The target is a 2'-5' RNA ligase related enzyme from Thermoproteus tenax.

Target sequence: MEGFRPVKPHITLLKLRRPIETTVSARRFLATLGEVVILPSRSKPRFIALEAKPYSDFLSLRRALEVAVGGSLEERYIEFRPHATLYSVRLKRPSEDELEPALREAASLRGFSFEVREVHLVDTTGGEYKSLRSIKLA

Starting minibinder: MRRRRRPGYDIRVFSDENAPYLLERLYDYLLFAAERAAADDPESQEEIERYKARLFEEFERYQRESQ

A model of the two together, with the target as the first chain:
């Protein structure tokens, strides 16, 4: 699909001000990719993603991590919408007709599932990112 | 090239270096499909659908065997 670049999928749970070494008391769970979302919004379509479900398990994991990281937490995110981005939109102001092929392809991947067994602290500075450590779930 | 303004840190389900096997397979599919969708022909569409079917079959098998 011209105008839409594949992105290596990831699911961001928290942003931090600084790196931290910690552990977390949270259970492994089965995650499923759900409905298509356009980020940040349909009027500003920059990414095409799938929701990461179930919300309750992701929220519980996020909250356990918030406790573990404490003051290192960056408080910029107001709404928690766990998701996996599939495409970066390269078109400046795509029409609905231009978005449709990418939306249809993304929707066809609903139901893709995997076990969340660990999370990673990642340095995202400079566009290429490096895993600093992993944190295993129970 | 713009200079980064400050360090950024995330906690994520996966990273580029340590992504869960299935998320790496999903990315491989997205690259495969994007390339073949540009060709816009029936054979390429059939290849995309076959790859997608194998992807879903593989994740079901992986979930059964992963402990």
């Amino acid at each position: 699909m011209e105008g839409f670049r594949p992105v290596k999928p990831h699911i961001t749970l928290l942003k931090l001000r600084r790196p931290i070494e910690t552990t977390v008391s949270a259970r492994r769970f089965l995650a499923t990719l759900g409905e298509v979302v356009i980020l940040p919004s349909r009027s500003k379509p920059r990414f095409i993603a799938l929701e990461a479900k179930p919300y309750s398990d992701f929220l519980s994991l996020r909250r356990a991590l918030e406790v573990a990281v404490g003051g290192s937490l960056e408080e910029r995110y107001i709404e928690f919408r766990p998701h996996a981005t599939l495409y970066s939109v390269r078109l400046k102001r795509p029409s609905e007709d231009e978005l449709e092929p990418a939306l249809r392809e993304a929707a066809s991947l609903r139901g893709f599932s995997f076990e969340v067994r660990e999370v990673h602290l990642v340095d995202t500075t400079g566009g290429e990112y490096k895993s600093l450590r992993s944190i295993k779930l129970a | 090239m713009r200079r980064r303004r400050r360090p950024g840190y995330d906690i994520r389900v996966f990273s580029d270096e340590n992504a869960p096997y299935l998320l790496e397979r999903l990315y491989d599919y997205l690259l495969f499909a994007a390339e073949r969708a540009a060709a816009d022909d029936p054979e390429s569409q059939e290849e995309i659908e076959r790859y997608k079917a194998r992807l879903f079959e593989e994740f079901e098998r992986y979930q059964r065997e992963s402990q």

All structures and effects here come from computational prediction, and none has been measured.

Q: Round 1 tries L30M/L31Y/F59Y in the binder's helices. Leu30 packs against the target's Pro6, Leu86 and Tyr87, Leu31 against Pro6, and Phe59 against Phe112. What happens?

A: Predicted binding is weaker, so the starting design remains the baseline. Met30 adds the target's Pro9 and Tyr59 hydrogen-bonds to its Ser113 backbone, but packing on its Glu105 and Phe114 diminishes elsewhere. The new side chains may unsettle the helices.

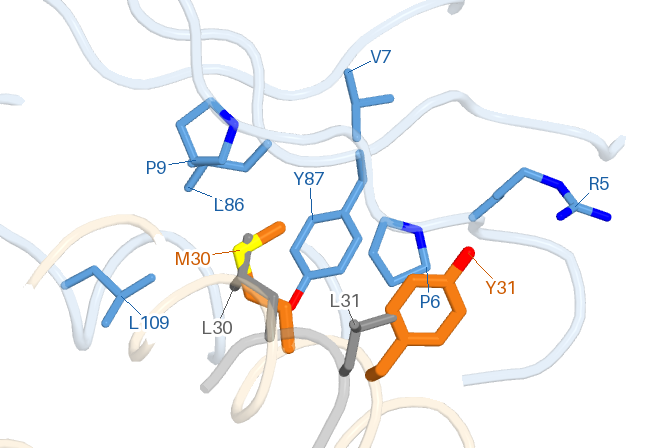
L30M/L31Y near the target's Pro6, Leu86 and Tyr87, with old side chains gray, new ones orange and target residues blue. In every panel, a dashed line is a polar contact in that particular model; a bond that most other predictions lack is treated as absent in the text.

Q: Asp10, in the binder's strand, touches the target's Thr12 and Thr124 and forms a salt bridge with Lys15. What does D10F do?

A: The calculation finds little difference, and the baseline stands. Phe10 keeps the backbone hydrogen bond to the target's Val122 and lies against Lys15, so packing may compensate for the lost charge pair.

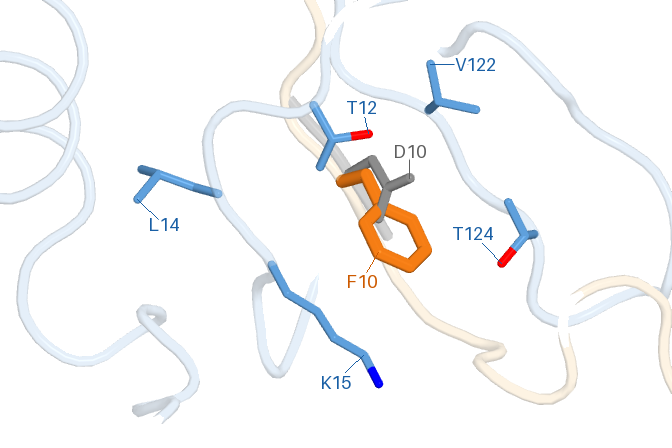
D10F beside the target's Thr12, Lys15 and Val122.

Q: On the binder's helices, Tyr29 hydrogen-bonds to the target's Glu105, while Tyr29, Phe56 and Phe59 together cover its Leu109 and Phe112. How does Y29Q/F56A/F59L fare?

A: It scores far below the baseline, with no reliable binding pose. Removing these rings together probably strips too much cover from a hydrophobic patch.

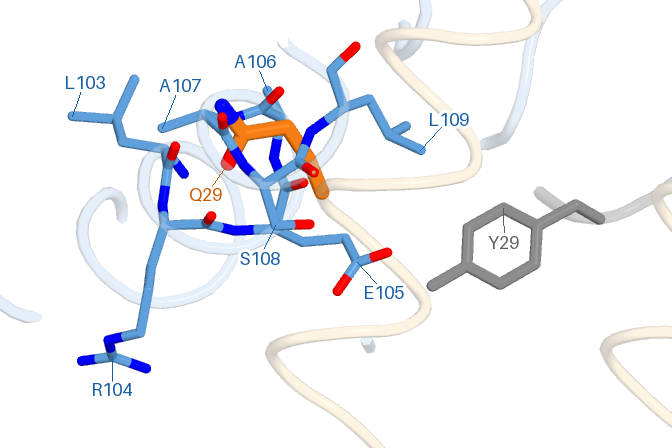
Y29Q, overlaid on the baseline pose, near the target's Glu105 and Leu109.

Q: Binder Tyr27 lies along target residues Pro6 to Pro9, Ala33 grazes Glu105, and Lys52 forms a salt bridge with Glu105. What follows from Y27F/A33E/K52E?

A: The calculation strongly disfavors it and cannot place the binder with confidence. The added negative charges near the target's Glu105 could repel it, though no mutation is tested alone.

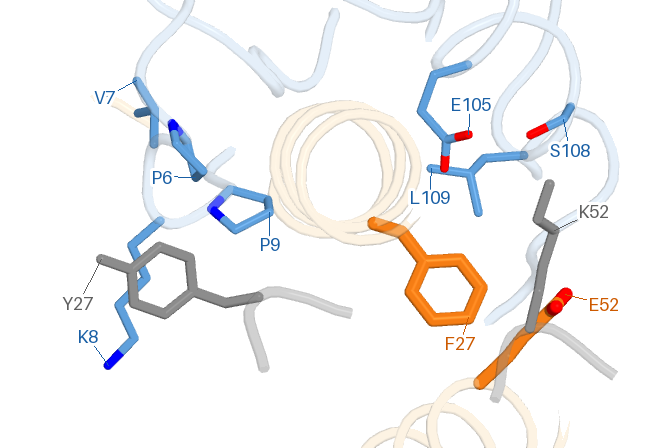
Y27F/K52E, overlaid on the baseline pose, near the target's Pro6, Pro9 and Glu105.

Q: Round 5 makes Y9I/F59T/Y62E. The binder's strand residue Tyr9 packs on the target's Leu16 to Pro19, Asp123 and Leu132; helical Phe59 meets Phe112, and Tyr62 brushes Arg117. What is the result?

A: Predicted binding is much weaker, and the pose is uncertain. Without dependable contacts, the loss cannot be traced to any one mutation.

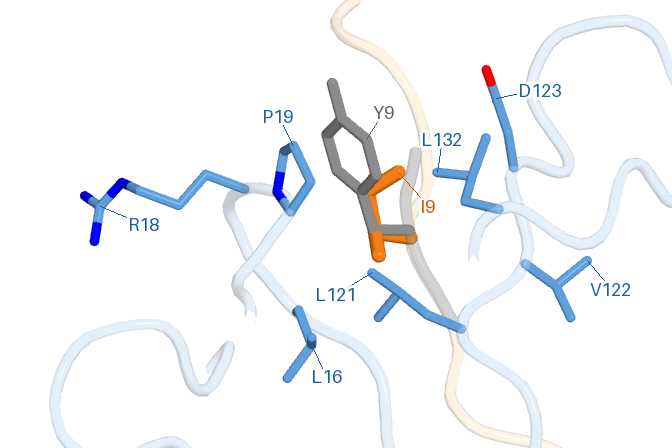
Y9I among the target's Leu16, Pro19 and Asp123.

Q: Phe14, in the binder's strand, rests on the target's Pro9 and His10. What about F14V?

A: It is expected to enhance affinity and becomes the baseline. Val14 packs on the target's His120 instead, and binder Asp16 leaves the target's Lys8. A smaller, beta-branched residue, which favors strand geometry, may fit better here.

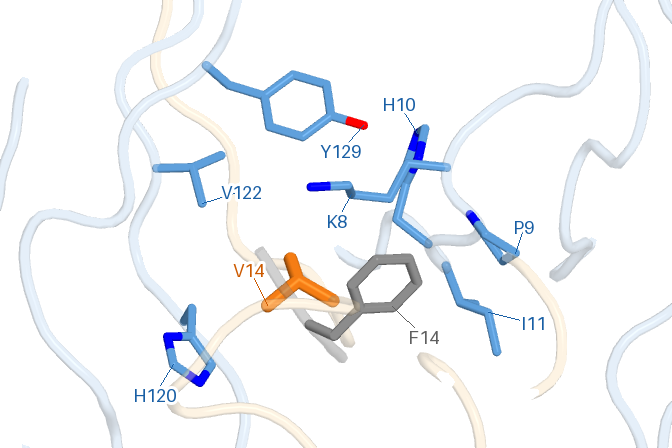
F14V near the target's Pro9, His10 and His120.

Q: In the binder's helices, Leu22 touches the target's Phe114, Lys52 engages Glu105, Ser108 and Leu109, and Phe59 touches Phe112. How does L22P/K52R/F59T compare?

A: It outperforms the baseline by a wide margin in silico and replaces it. Pro22 adds the target's Phe112, while Arg52 and Thr59 keep their predecessors' partners. Proline might stabilize the start of its helix, but such similar contacts hardly explain the gain.

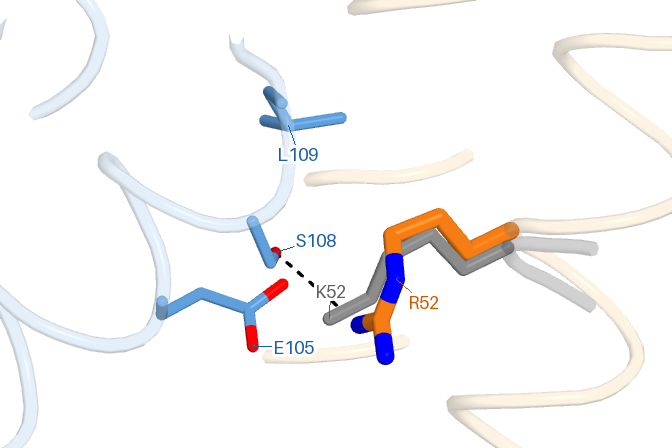
K52R facing the target's Glu105, Ser108 and Leu109.

Q: Arg4, in the binder's N-terminal loop, has no lasting contact with the target. Does R4D matter?

A: Predicted binding is essentially unchanged, and the mutation is dropped. Asp4 also stays clear of the target, presumably why reversing the charge matters little.

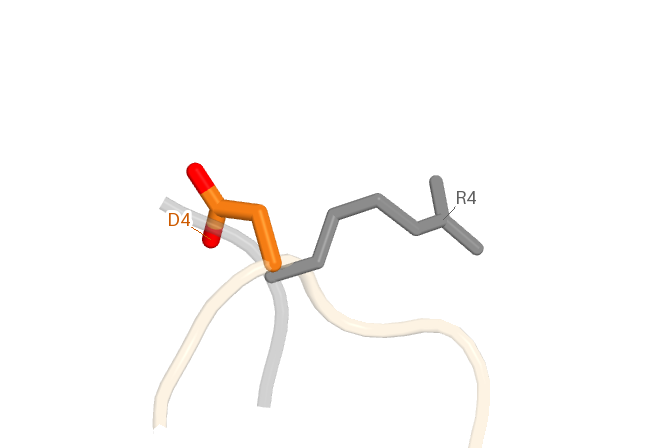
R4D, with no target residue close enough to draw.

Q: Binder loop residue Ser15 skims the target's Pro9, helical Phe56 packs on Leu109, Gly111 and Phe112, and Tyr62 has no steady partner. What comes of S15K/F56N/Y62F?

A: It is expected to reduce affinity sharply. Lys15 reaches the target's His120 and Phe62 its Phe114 and Glu115, but Asn56 loses its hold. Losing the ring at position 56, as in round 3, is a plausible cause, though not an isolated one.

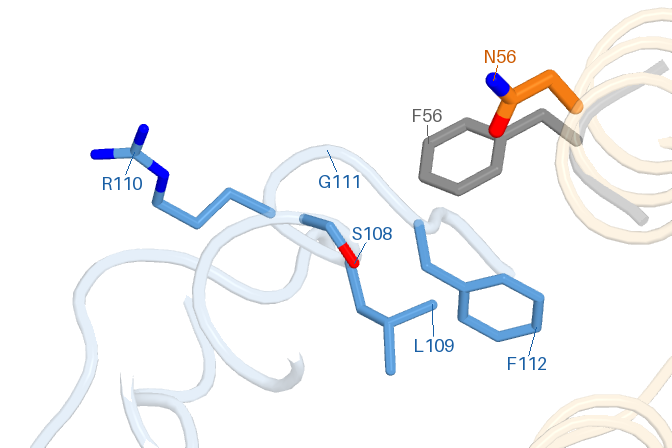
F56N near the target's Leu109, Gly111 and Phe112.

Q: Binder Tyr9 now packs on the target's Arg17 to Pro19, Asp123 and Leu132, and bonds backbone to backbone with Leu16. What does Y9I do alone?

A: It scores level with the baseline, which stays. Ile9 preserves the backbone bond and trades the target's Arg17 and Leu132 for packing on Leu16 and Leu121. The ring seems dispensable, pointing to the other mutations, or their combination, in round 5.

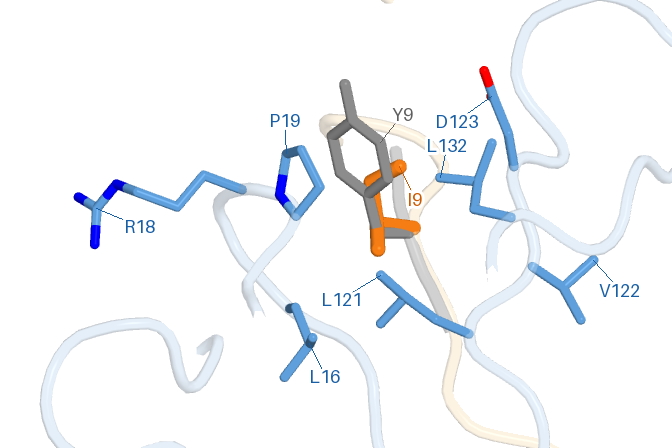
Y9I beside the target's Leu16, Pro19 and Leu121.

Q: Round 11 tries D10F/R12G/Q63N. In the binder's strand, Asp10 pairs with the target's Lys15 and Arg12 contacts His10, Thr12 and Val122; helical Gln63 bonds to the Ser113 backbone. What is the effect?

A: The calculation favors it, making it the baseline. Phe10 spreads onto the target's His10, Val122 and Tyr129, Gly12 keeps its backbone bond to His120, and Asn63 adds one to the Glu115 backbone. Since D10F alone was neutral earlier, removing the arginine may make room for the ring, although Asn63 could also contribute.

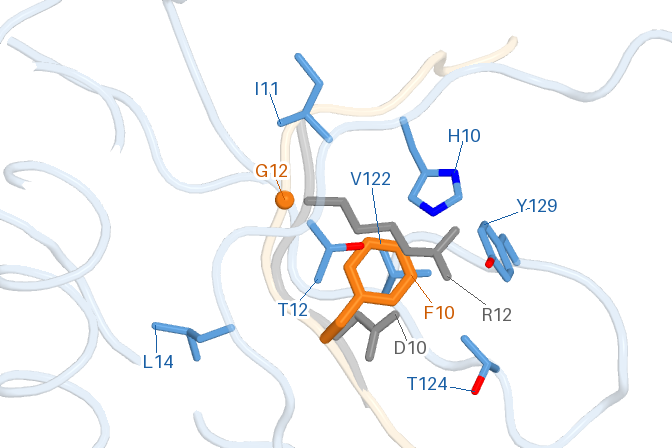
D10F/R12G over the target's His10, Val122 and Tyr129.

Q: Binder Phe10 covers target residues including His10, Lys15 and Tyr129, Ala34 meets Met1 and Pro6, and Arg52 pairs with Glu105. How does F10L/A34I/R52H fare?

A: It performs comparably in silico and is not kept. Leu10 gives up the target's His10 and Lys15, Ile34 swaps a backbone bond to Met1 for packing, and His52 loses the salt bridge but holds Ser108. The lost contacts appear dispensable or compensated.

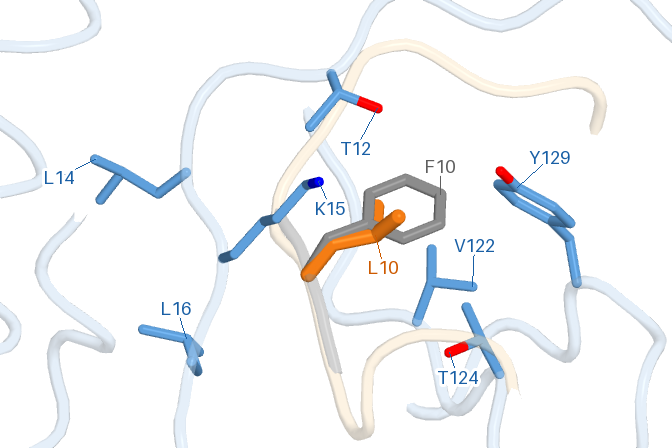
F10L near the target's Thr12, Val122 and Tyr129.

Q: Binder Phe10 also touches the target's Thr124, while helical Leu23 packs on Pro9 and Phe114, and Tyr62 on Arg117. What does F10W/L23I/Y62I bring?

A: This variant scores below the baseline. Ile23 keeps its partners, but Trp10 loses the target's Thr124 and Tyr129, and Ile62 loses Arg117. Binder Asp16 also nears the like-charged target Glu118. Tryptophan may be too bulky, but the blame could be shared.

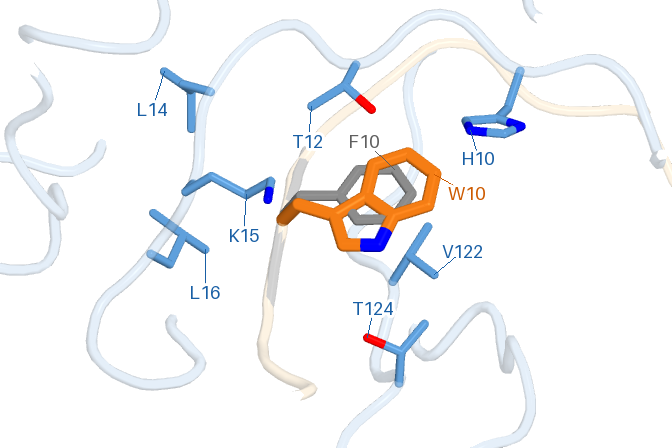
F10W beside the target's His10, Lys15 and Val122.

Q: Binder Tyr9 lies against the target's Leu16 to Pro19, Arg52 forms its salt bridge with Glu105, and loop residue Glu65 grazes Arg117. What happens with Y9H/R52E/E65Q?

A: Predicted affinity barely moves, so the baseline holds. His9 packs less widely but keeps its backbone bond, Gln65 stays peripheral, and Glu52 retains the target's Ser108 and Leu109. The salt bridge looks optional here, so glutamate at position 52 may not alone explain round 4.

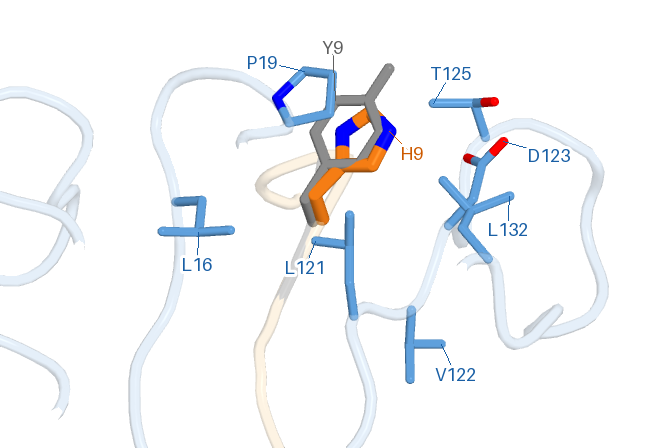
Y9H near the target's Leu16, Pro19 and Asp123.

Q: In the binder's helices, Ala37 brushes the target's Met1, Thr59 packs on Phe112 and Phe114, and Tyr62 holds Arg117. What about A37R/T59Q/Y62A?

A: The calculation rates it about equal, and it is set aside. Arg37 gains a salt bridge to the target's Glu105, Gln59 retains only Phe112, and Ala62 lets go of Arg117. Gains and losses may cancel.

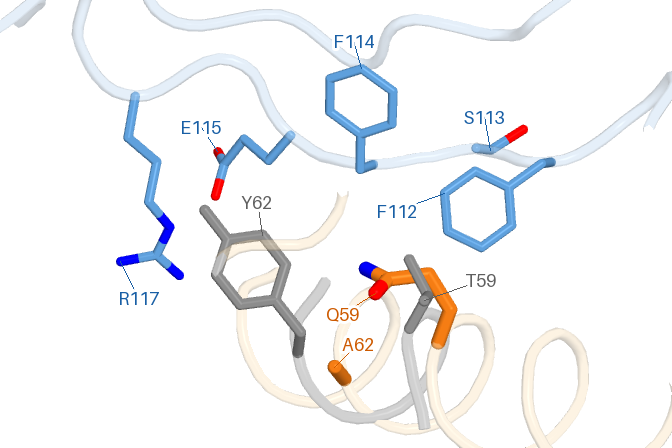
T59Q/Y62A near the target's Phe112, Phe114 and Arg117.

Q: Asn63, in the binder's second helix, hydrogen-bonds to the backbone of the target's Ser113 and Glu115 and touches Phe114. What does N63W do?

A: It underperforms in silico. Trp63 abandons those partners for the target's Leu30, and other packing loosens. This exposed strand edge likely suits a polar amide better than a bulky ring.

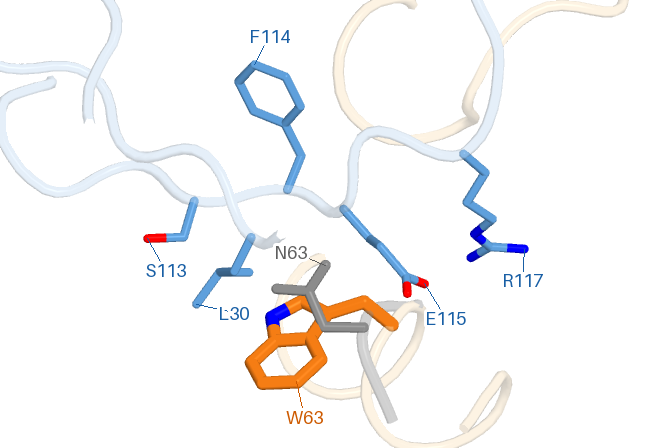
N63W near the target's Leu30, Ser113 and Glu115.

Q: Round 17 makes P7D/Y9F/V14I in and around the binder's strand. Pro7 touches the target's Thr125, Tyr9 packs on Leu16 to Pro19, and Val14 on His10 and His120. How does it compare?

A: No clear change in affinity is predicted, and the baseline stays. Asp7 only skims the target's Thr124, Phe9 keeps most of tyrosine's partners, and Ile14 adds Val122. The hydroxyl seems unnecessary, and isoleucine preserves the beta-branching at position 14.

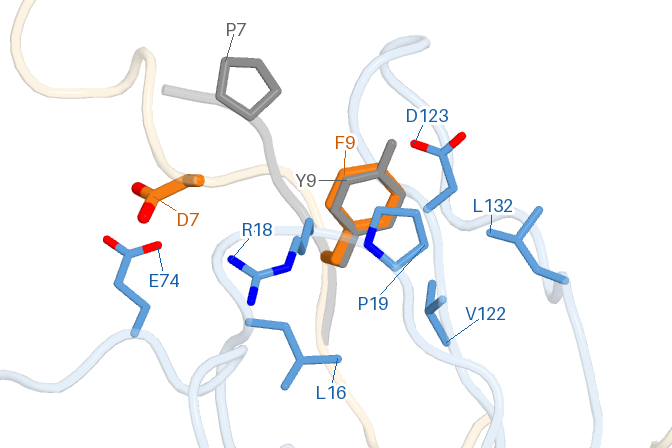
P7D/Y9F near the target's Leu16, Pro19 and Asp123.

Q: Binder Phe10 spans the target's His10, Val122 and Tyr129, Val13 packs on Ile11, Phe114 and Val116, and Thr59 on Phe112 and Phe114. What follows from F10P/V13L/T59V?

A: It scores alongside the baseline without replacing it. Pro10 packs less but keeps its backbone bond to the target's Val122, and Val59 mimics threonine. Leu13 reaches further, to the target's Phe58 and Val119, perhaps offsetting the lost ring.

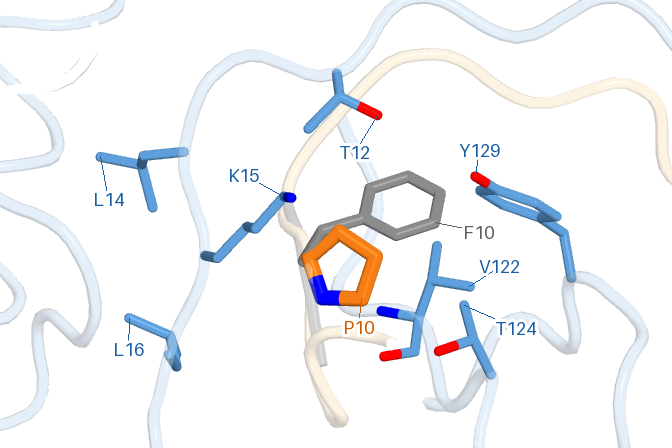
F10P beside the target's Val122 and Thr124.

Q: In the binder's helices, Leu23 packs on the target's Pro9 and Phe114, Leu26 on Pro9, Leu109 and Phe112, and Tyr62 on Arg117. What does L23I/L26Y/Y62E do?

A: Predicted binding is far weaker. Ile23 adds the target's Ile11, Tyr26 pushes toward its Leu33, Ala84 and Leu86, and Glu62 loses Arg117. Tyrosine may overcrowd a hydrophobic site, but Y62E also featured in round 5 and L23I in round 13, so the cause is unresolved.

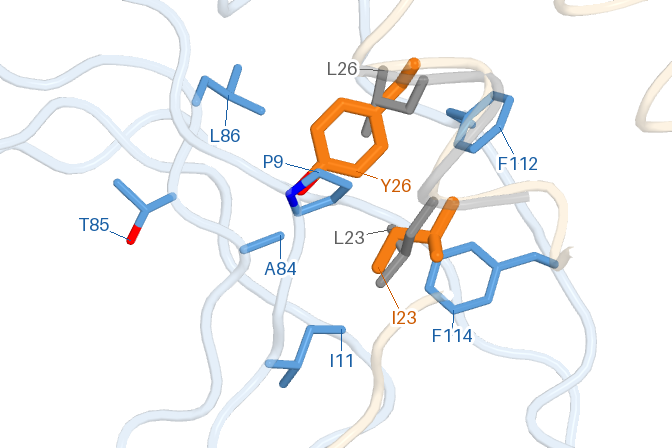
L23I/L26Y among the target's Pro9, Leu86 and Phe112.

The best design is the round 11 baseline, which carries D10F/R12G/F14V/L22P/K52R/F59T/Q63N and is predicted to bind far more strongly than the start.

Final sequence: MRRRRRPGYFIGVVSDENAPYPLERLYDYLLFAAERAAADDPESQEEIERYRARLFEETERYNRESQ

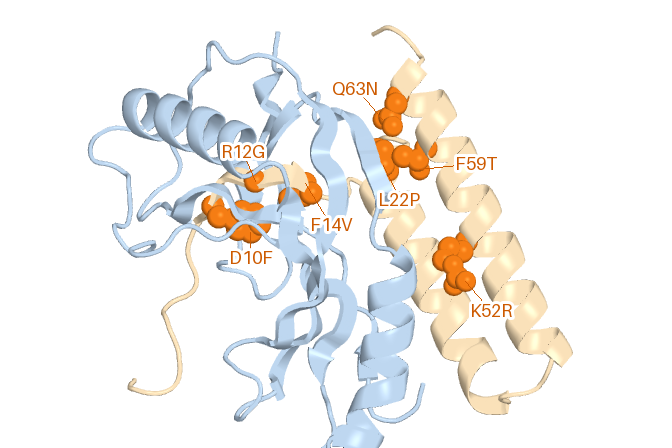
The final complex, with the target pale blue, the binder pale orange and side chains changed from the start as orange spheres.

For this target, the predictions favor a strand, binder residues 9 to 14, that pairs backbone to backbone with the target's strands, with Ile11 and Val13 on hydrophobic surface. Positions 9 and 10 accept varied side chains, although the best design combines Phe10 with Gly12. Position 14 favors a beta-branched residue over phenylalanine.

The binder's helices cover the target's Pro6, Pro9, Leu109, Phe112 and Phe114, using Leu23, Leu26, Tyr27, Tyr29, Leu30 and Phe56. Pro22, Arg52 and Thr59 are favored as a set, though the salt bridge from position 52 appears optional. Position 63 favors an amide that can bond to the target's backbone.

The calculations argue against tryptophan at binder position 63. Less certainly, because they appear only in combinations, they also disfavor a small or polar residue at 56, tyrosine at 26, tryptophan at 10, isoleucine at 23 and glutamate at 62.